The target is an HNH endonuclease from Actinomycetes.

Target sequence: MPDQMTVGFAWKDGELDRRMVVRCALARVCGVCGESLGRPIVFVGDADELARNAFHLPPLHATCASAIAGPDQFVVRTGGFEFVRPSRDDPDPQPRFEPNSLI

Starting nanobody, numbered sequentially rather than by an antibody scheme: EVQLVESGGGLVQPGGSLTLSCAASGFISRFKLVAWYRQAPGKKRELVAGITSGGITGYMDSVKGRFTISRDNAKNSVYLQMNSLRAEDTAVYYCATKFRGRGPSDRPEGSMDLWGQGTLVTVSS

This is the structural model for those sequences.
């Protein structure tokens, strides 16, 4: 069962774990392997996430992103990001990552 | 009415380069995302690259480092520079756009608002 084991550090039982996503943001570690981020930092998301500049998956290393990116997902390279926790009136109730530095 | 017109496709040798253009008739300020898709015969249409109104770009992993998407707002155009082309890049390439003011994440991934008619890229010896 290869796909359900993994996706990595920020996943539990095949699903993204919100606590681990927050940990990736605060500790600046890769969502797949759990190791410190460098440059580039990479985000993976669908067309809506790219259009909103708001990614729900945690930041990744480039090689780790290559390992998990699906055919209908964009891979975005950046030098940095803002981590945004939703307010109670936020139309997106999940925390998100906003890439903010062009490479 | 807004239209997207692709151009720049053609026959090229492996390792070669092409530049695709996507020209929009007006309303480019309404686009929040312009993306290139491609479809090889008998295969599912796949996302290649995208650029937001703010200039953030994204790429499918297999083209990263070889393809570059860019935008010229004065010409209402988006470009796809394709370098180091491979036989597996052979496909019809389509540009597509999402408009500003569409609902956010409740739409399916394939619900682009407008599509061009496509331009053929053939990579062959």
């Amino acid at each position: 069962m290869p796909d359900q084991m993994t996706v990595g550090f920020a996943w539990k039982d095949g699903e993204l774990d919100r606590r681990m996503v927050v940990r990736c943001a605060l500790a600046r570690v890769c969502g797949v392997c759990g190791e410190s981020l460098g440059r580039p930092i990479v985000f993976v998301g669908d067309a809506d996430e790219l259009a909103r500049n708001a990614f729900h998956l945690p930041p990744l290393h480039a090689t780790c992103a290559s390992a998990i990116a699906g055919p209908d997902q964009f891979v975005v390279r950046t030098g940095g990001f803002e981590f945004v926790r939703p307010s109670r009136d936020d139309p997106d109730p999940q925390p998100r990552f906003e890439p903010n530095s062009l490479i | 009415e807004v239209q997207l017109v692709e151009s720049g496709g053609g026959l090229v040798q492996p390792g070669g380069s092409l530049t695709l253009s996507c020209a929009a008739s007006g309303f480019i300020s309404r686009f929040k995302l312009v993306a290139w898709y491609r479809q090889a015969p008998g295969k599912k249409r796949e996302l290649v690259a995208g650029i937001t109104s703010g200039g953030i770009t994204g790429y499918m992993d297999s083209v990263k480092g070889r393809f570059t998407i860019s935008r010229d707002n004065a010409k209402n155009s988006v470009y796809l520079q394709m370098n180091s082309l491979r036989a597996e890049d052979t496909a019809v390439y389509y540009c597509a756009t999402k408009f500003r003011g569409r609902g956010p994440s409740d739409r399916p991934e394939g619900s682009m608002d407008l599509w061009g008619q496509g331009t053929l890229v053939t990579v062959s010896s």

All structures and changes in binding described here are computed predictions, not laboratory measurements.

## Candidate 1: Gly50Ala

The first substitution is glycine 50 to alanine in the binder's CDR2, where the glycine grazes target Leu50 and Phe74. Were the binder to take on this substitution, the predicted result would be a loss of binding. The variant cannot be placed reliably on the target, perhaps because even a methyl group crowds this spot. The starting design is kept.

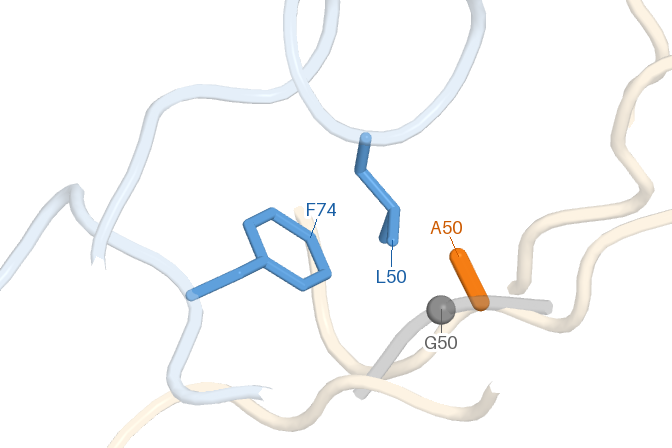
Glycine 50 to alanine beside target Leu50 and Phe74, with the old side chain gray, the new one orange and target residues blue. Only one of the repeated predictions is pictured each time, with dashes for its possible hydrogen bonds; the text counts only contacts that most of the models share.

## Candidate 2: Gly58Ile

Glycine 58 to isoleucine alters a CDR2 residue in faint contact with target Leu50, Phe74, Val75 and Val76. The substitution is predicted to strongly disfavor complex formation. No dependable binding geometry emerges. A branched side chain may hold the binder away from the target strand, where neighboring binder Tyr59 makes a backbone hydrogen bond with Val75. Gly58 stays.

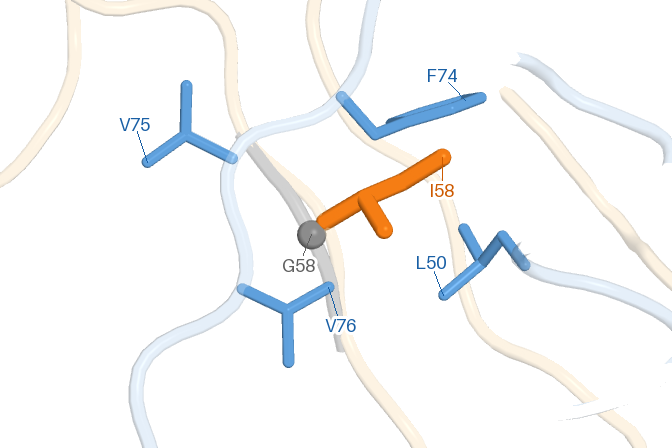
Glycine 58 to isoleucine, overlaid on the earlier design's pose, with target Leu50, Phe74, Val75 and Val76.

## Candidate 3: Lys32Leu

In CDR1, lysine 32 to leucine replaces a side chain resting against target Ala51. The computed outcome is a large gain in binding. Leu32 only brushes Ala51, while binder Leu47 gains contact with target Gln73, and binder Lys98 with target Ala47. The leucine's own contacts do not explain the gain, although removing a charge may let the binder settle better against the target helix. This candidate becomes the best design so far.

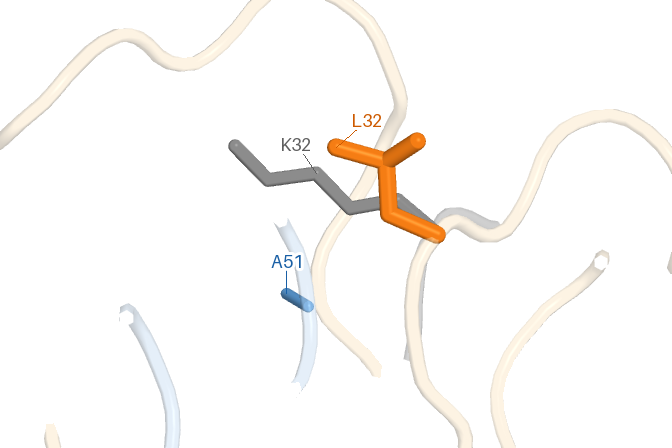
Lysine 32 to leucine, shown with target Ala51.

## Candidate 4: Thr57Leu

Threonine 57 to leucine changes a CDR2 residue at the fringe of target Val75 and Val76. Once it is in the sequence, affinity is expected to be lower than that of the best design so far. Leu57 remains just as peripheral. Binder Ile56 picks up target Val76, and binder Lys98 shifts from target Ala47 to Ala51. The added hydrophobic surface apparently finds little to cover, and Thr57 is retained.

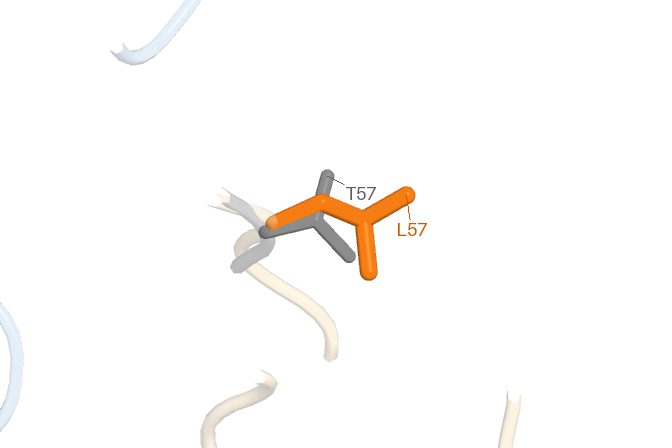
Threonine 57 to leucine, with no target residue near enough to be drawn.

## Candidate 5: Lys98Arg

Lysine 98 to arginine affects a CDR3 residue that lies against target Ala47 and forms a salt bridge with Asp48. Were the binder to adopt it, the modelled result would be a large loss of binding. Arginine keeps the salt bridge but loses the Ala47 contact and approaches target Arg52, while binder Lys64 comes near target Arg77. Repulsion between these positive charges plausibly contributes. Lys98 stays.

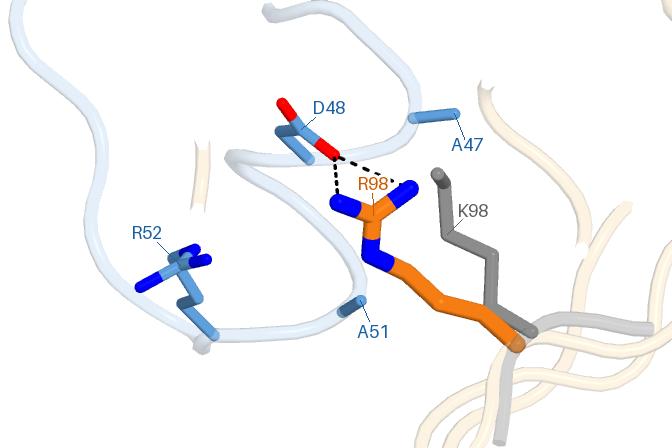
Lysine 98 to arginine among target Ala47, Asp48, Ala51 and Arg52.

## Candidate 6: Arg102Gln

Arginine 102 to glutamine alters a CDR3 residue joined to target Arg52 by a backbone hydrogen bond. In the prediction, this likely leaves complex formation about unaffected. Gln102 has no persistent contact with the target, and binder Lys98 loses its packing with target Ala47, so these interactions appear dispensable in this setting. The substitution is not carried forward.

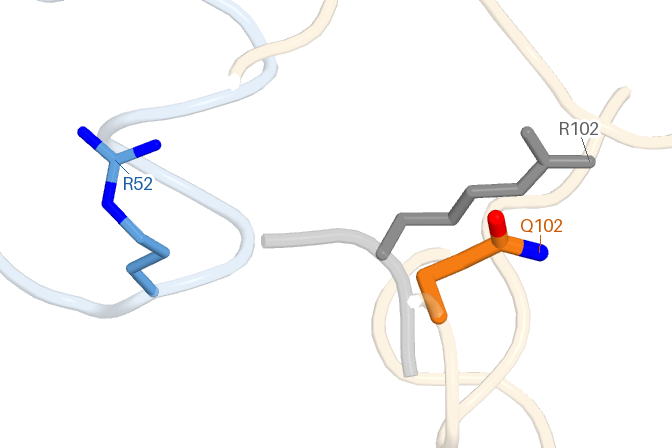
Arginine 102 to glutamine, shown with target Arg52.

## Candidate 7: Gly50Arg

Glycine 50 to arginine puts a long, charged side chain at the CDR2 position that skims target Leu50 and Phe74. The predicted outcome is a large loss of binding. As with alanine, the complex has no reliable arrangement. Both results suggest a shortage of room, and arginine would also bring charge against a hydrophobic patch. Gly50 is kept.

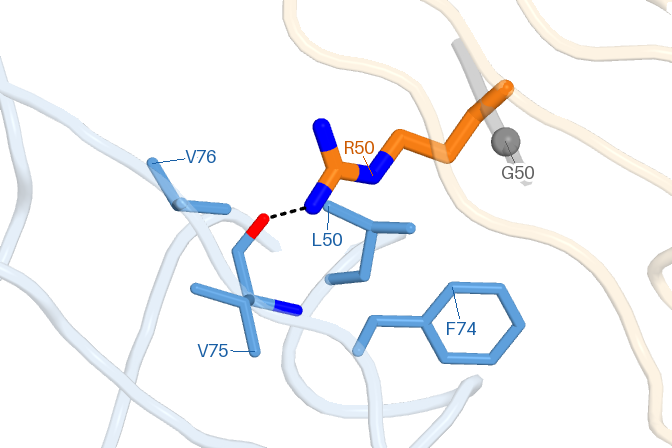
Glycine 50 to arginine with target Leu50, Phe74, Val75 and Val76.

## Candidate 8: Glu109Arg

Glutamate 109 to arginine reverses the charge of a CDR3 residue that contacts target Asp72, itself negative. With this substitution in place, affinity is predicted to be higher. Arg109 forms salt bridges with target Asp46 and Glu49, and binder Lys98 adds packing against target Asp48. The gain probably comes from trading a repulsive pairing for attraction to an acidic patch. Arg109 joins Leu32 in the best design so far.

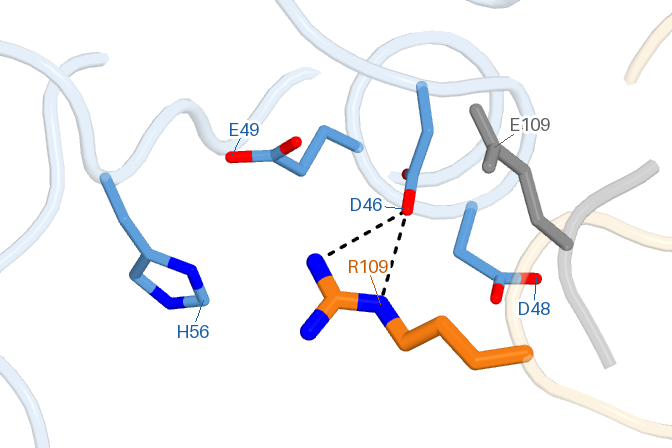
Glutamate 109 to arginine, with the earlier binder overlaid on the new pose, near target Asp46, Asp48, Glu49 and His56.

## Candidate 9: Arg109Thr

Arginine 109 to threonine places a short, neutral residue at the position now paired with target Asp46 and Glu49. Were the binder to carry it, the expected result would be weaker binding. Thr109 makes neither salt bridge and only just reaches target Asp48. This suggests that the positive charge contributes in itself, beyond the removal of glutamate. Arg109 remains.

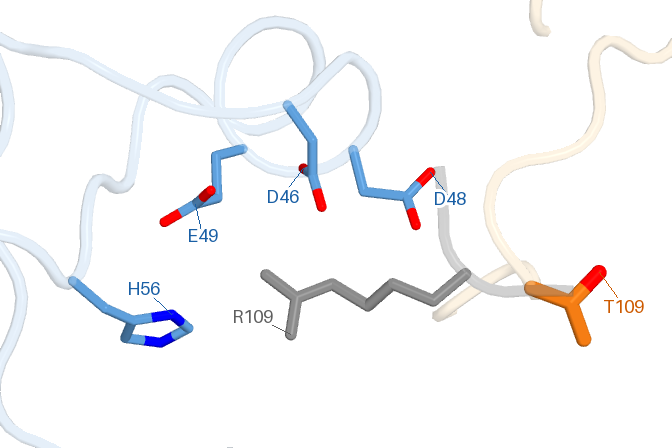
Arginine 109 to threonine with target Asp46, Asp48, Glu49 and His56.

## Candidate 10: Gly110Ile

Glycine 110 to isoleucine changes a CDR3 residue whose backbone hydrogen bonds to target Asp48. The substitution is expected to disfavor complex formation substantially. Ile110 leans on Asp48 without that bond, and binder Leu47, Ile56 and Lys98 lose packing against target Gln73, Leu50 and Ala47, respectively. Glycine probably permits a close approach that helps seat the rest of the interface, and it is retained.

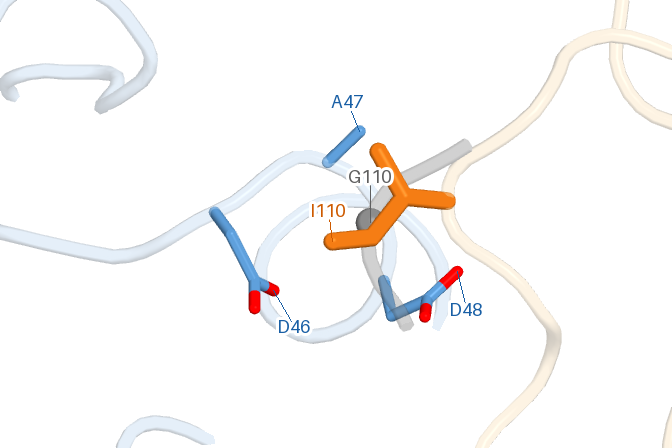
Glycine 110 to isoleucine beside target Asp46, Ala47 and Asp48.

## Candidate 11: Gly58Tyr

Glycine 58 to tyrosine introduces an aromatic ring where CDR2 lightly meets target Leu50, Phe74, Val75 and Val76. The modelled outcome is a large loss of binding. The bound position is too uncertain for contacts to be assigned. Together with the isoleucine result, this suggests that bulk does not fit here, however hydrophobic the surroundings. Gly58 stays.

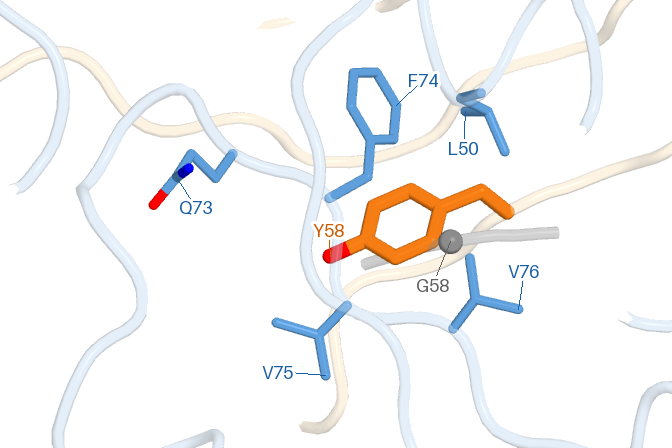
Glycine 58 to tyrosine with target Leu50 and Gln73 through Val76.

## Candidate 12: Ile56Met

Isoleucine 56 to methionine replaces a CDR2 side chain nestled against target Leu50 and Leu102. Once methionine is in the sequence, computed affinity is lower. Met56 keeps both contacts and also reaches target Val76 and Pro99, while binder Lys98 loses its contact with target Ala47. The wider reach does not account for the decline, which may reflect the cost of ordering a more flexible side chain. Ile56 is kept.

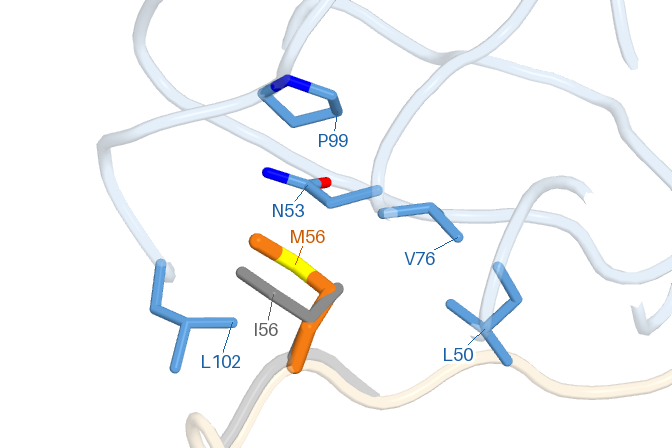
Isoleucine 56 to methionine among target Leu50, Asn53, Val76, Pro99 and Leu102.

## Candidate 13: Ile56Ala

Isoleucine 56 to alanine shortens the same side chain that meets target Leu50 and Leu102. Were the binder to take this on, the predicted result would be much weaker binding. Ala56 retains only a glancing contact with Leu102, and binder Lys98 no longer packs against target Ala47 or Asp48. Alanine probably leaves a hydrophobic hollow unfilled, while the methionine result implies that shape matters as well as size. Ile56 again stays.

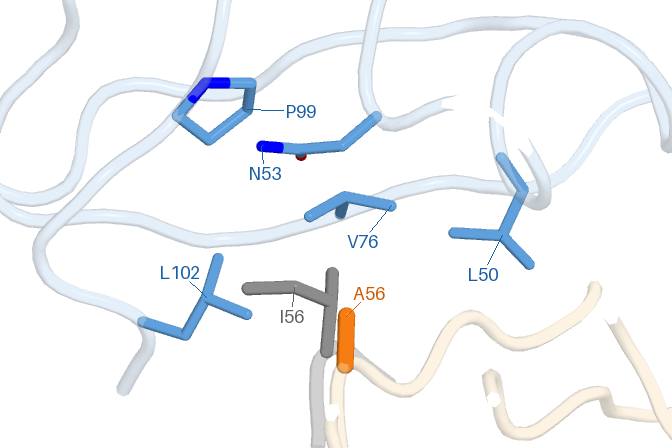
Isoleucine 56 to alanine among target Leu50, Asn53, Val76, Pro99 and Leu102.

## Candidate 14: Leu33Glu

Leucine 33 to glutamate alters a CDR1 residue that sits against target Ala47, Leu50, Ala51 and Phe74. As modelled, the substitution strongly disfavors complex formation. No well-defined complex is obtained. The likely cause is the cost of burying a carboxylate among nonpolar side chains that cannot replace its water. Leu33 is retained.

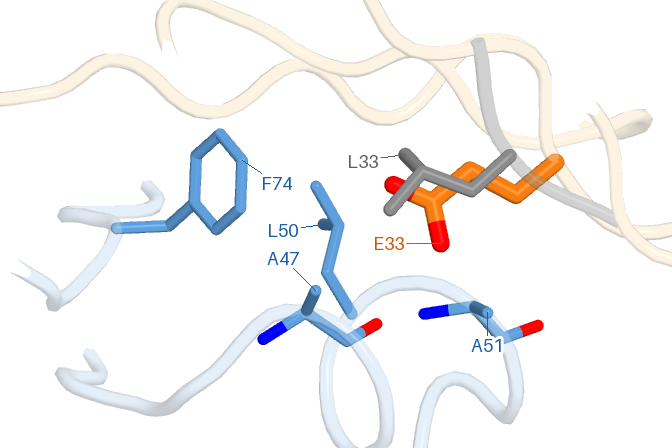
Leucine 33 to glutamate with target Ala47, Leu50, Ala51 and Phe74.

## Candidate 15: Thr52Asn

Threonine 52 to asparagine changes a CDR2 residue in contact with target Leu50. The predicted outcome is a large gain in binding. Asn52 preserves that packing and adds hydrogen bonds to the Leu50 backbone and to target Asn53, while binder Ile56 gains contact with target Pro99. The amide appears to reach polar partners that the shorter threonine does not. Asn52 is carried forward.

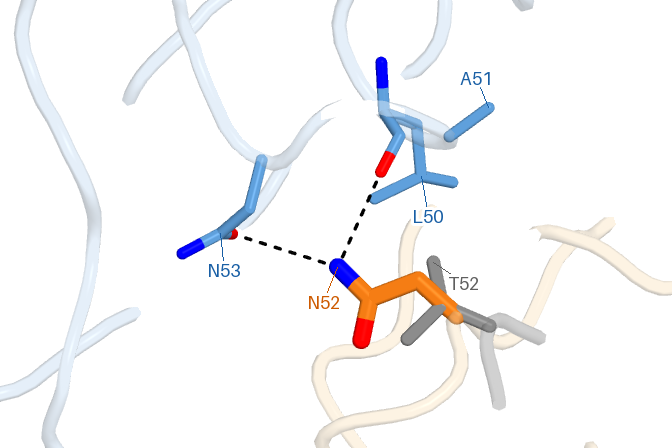
Threonine 52 to asparagine beside target Leu50, Ala51 and Asn53.

## Candidate 16: Asn52Asp

Asparagine 52 to aspartate puts a similarly shaped acid in place of the amide that hydrogen bonds to target Leu50 and Asn53. Once it is in the sequence, affinity is expected to be far lower. Asp52 still rests on Leu50 but makes neither hydrogen bond. Binder Leu32 and Lys98 lose packing with target Ala51 and Ala47, respectively, although binder Arg109 is no longer close to target Arg52. A charged aspartate side chain cannot donate a hydrogen bond to a backbone carbonyl, which probably explains much of the loss. Asn52 stays.

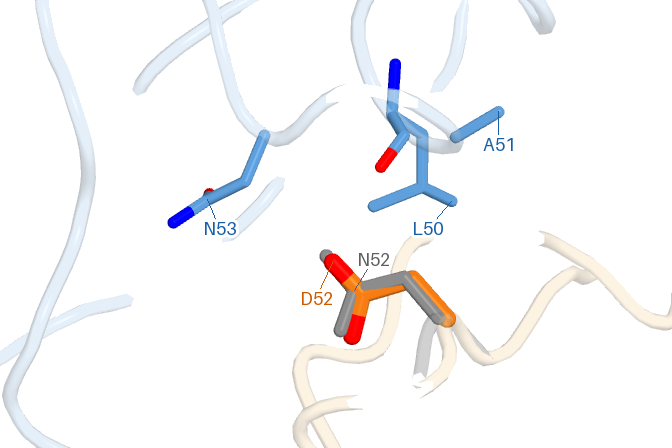
Asparagine 52 to aspartate beside target Leu50, Ala51 and Asn53.

## The resulting design and the target's preferences

Candidate 15 is the best overall, with predicted binding far better than that of the starting design and a confidently modelled interface. It combines lysine 32 to leucine, threonine 52 to asparagine and glutamate 109 to arginine.

Final sequence: EVQLVESGGGLVQPGGSLTLSCAASGFISRFLLVAWYRQAPGKKRELVAGINSGGITGYMDSVKGRFTISRDNAKNSVYLQMNSLRAEDTAVYYCATKFRGRGPSDRPRGSMDLWGQGTLVTVSS

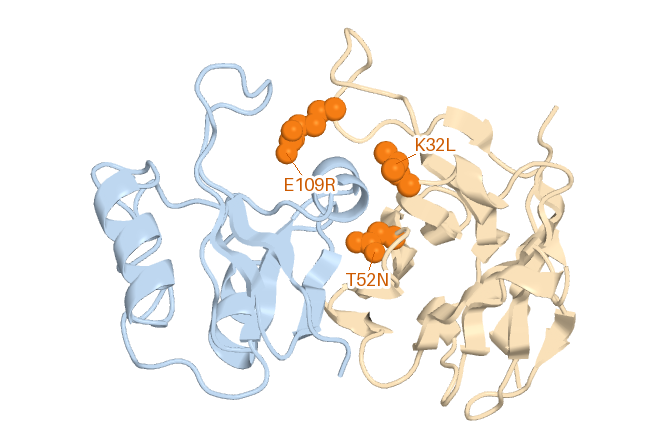
The whole final complex, with the target pale blue, the binder pale orange and side chains that differ from the start as orange spheres.

The predictions favor a binder that covers the target's hydrophobic surface around Leu50. Binder Leu33 meets target Ala47, Leu50 and Ala51, and binder Ile56 meets target Leu50, Pro99 and Leu102. Nearby, leucine is preferred to lysine at binder position 32, and an amide able to donate hydrogen bonds suits position 52. The target's acidic Asp46, Asp48 and Glu49 favor positive partners, specifically binder Lys98 and Arg109.

Further contacts, not tested by substitution, join binder Tyr59 to the backbone of target Val75, framework Leu47 to target Asp72 through Phe74, and framework Asp61 and Lys64 to target Ser66.

Within the binder, the predictions favor keeping glycine at 50, 58 and 110, where space appears tight. They disfavor negative charge at 33, 52 and 109, alanine or methionine at 56, leucine at 57, and arginine at 98, which brings its charge close to target Arg52.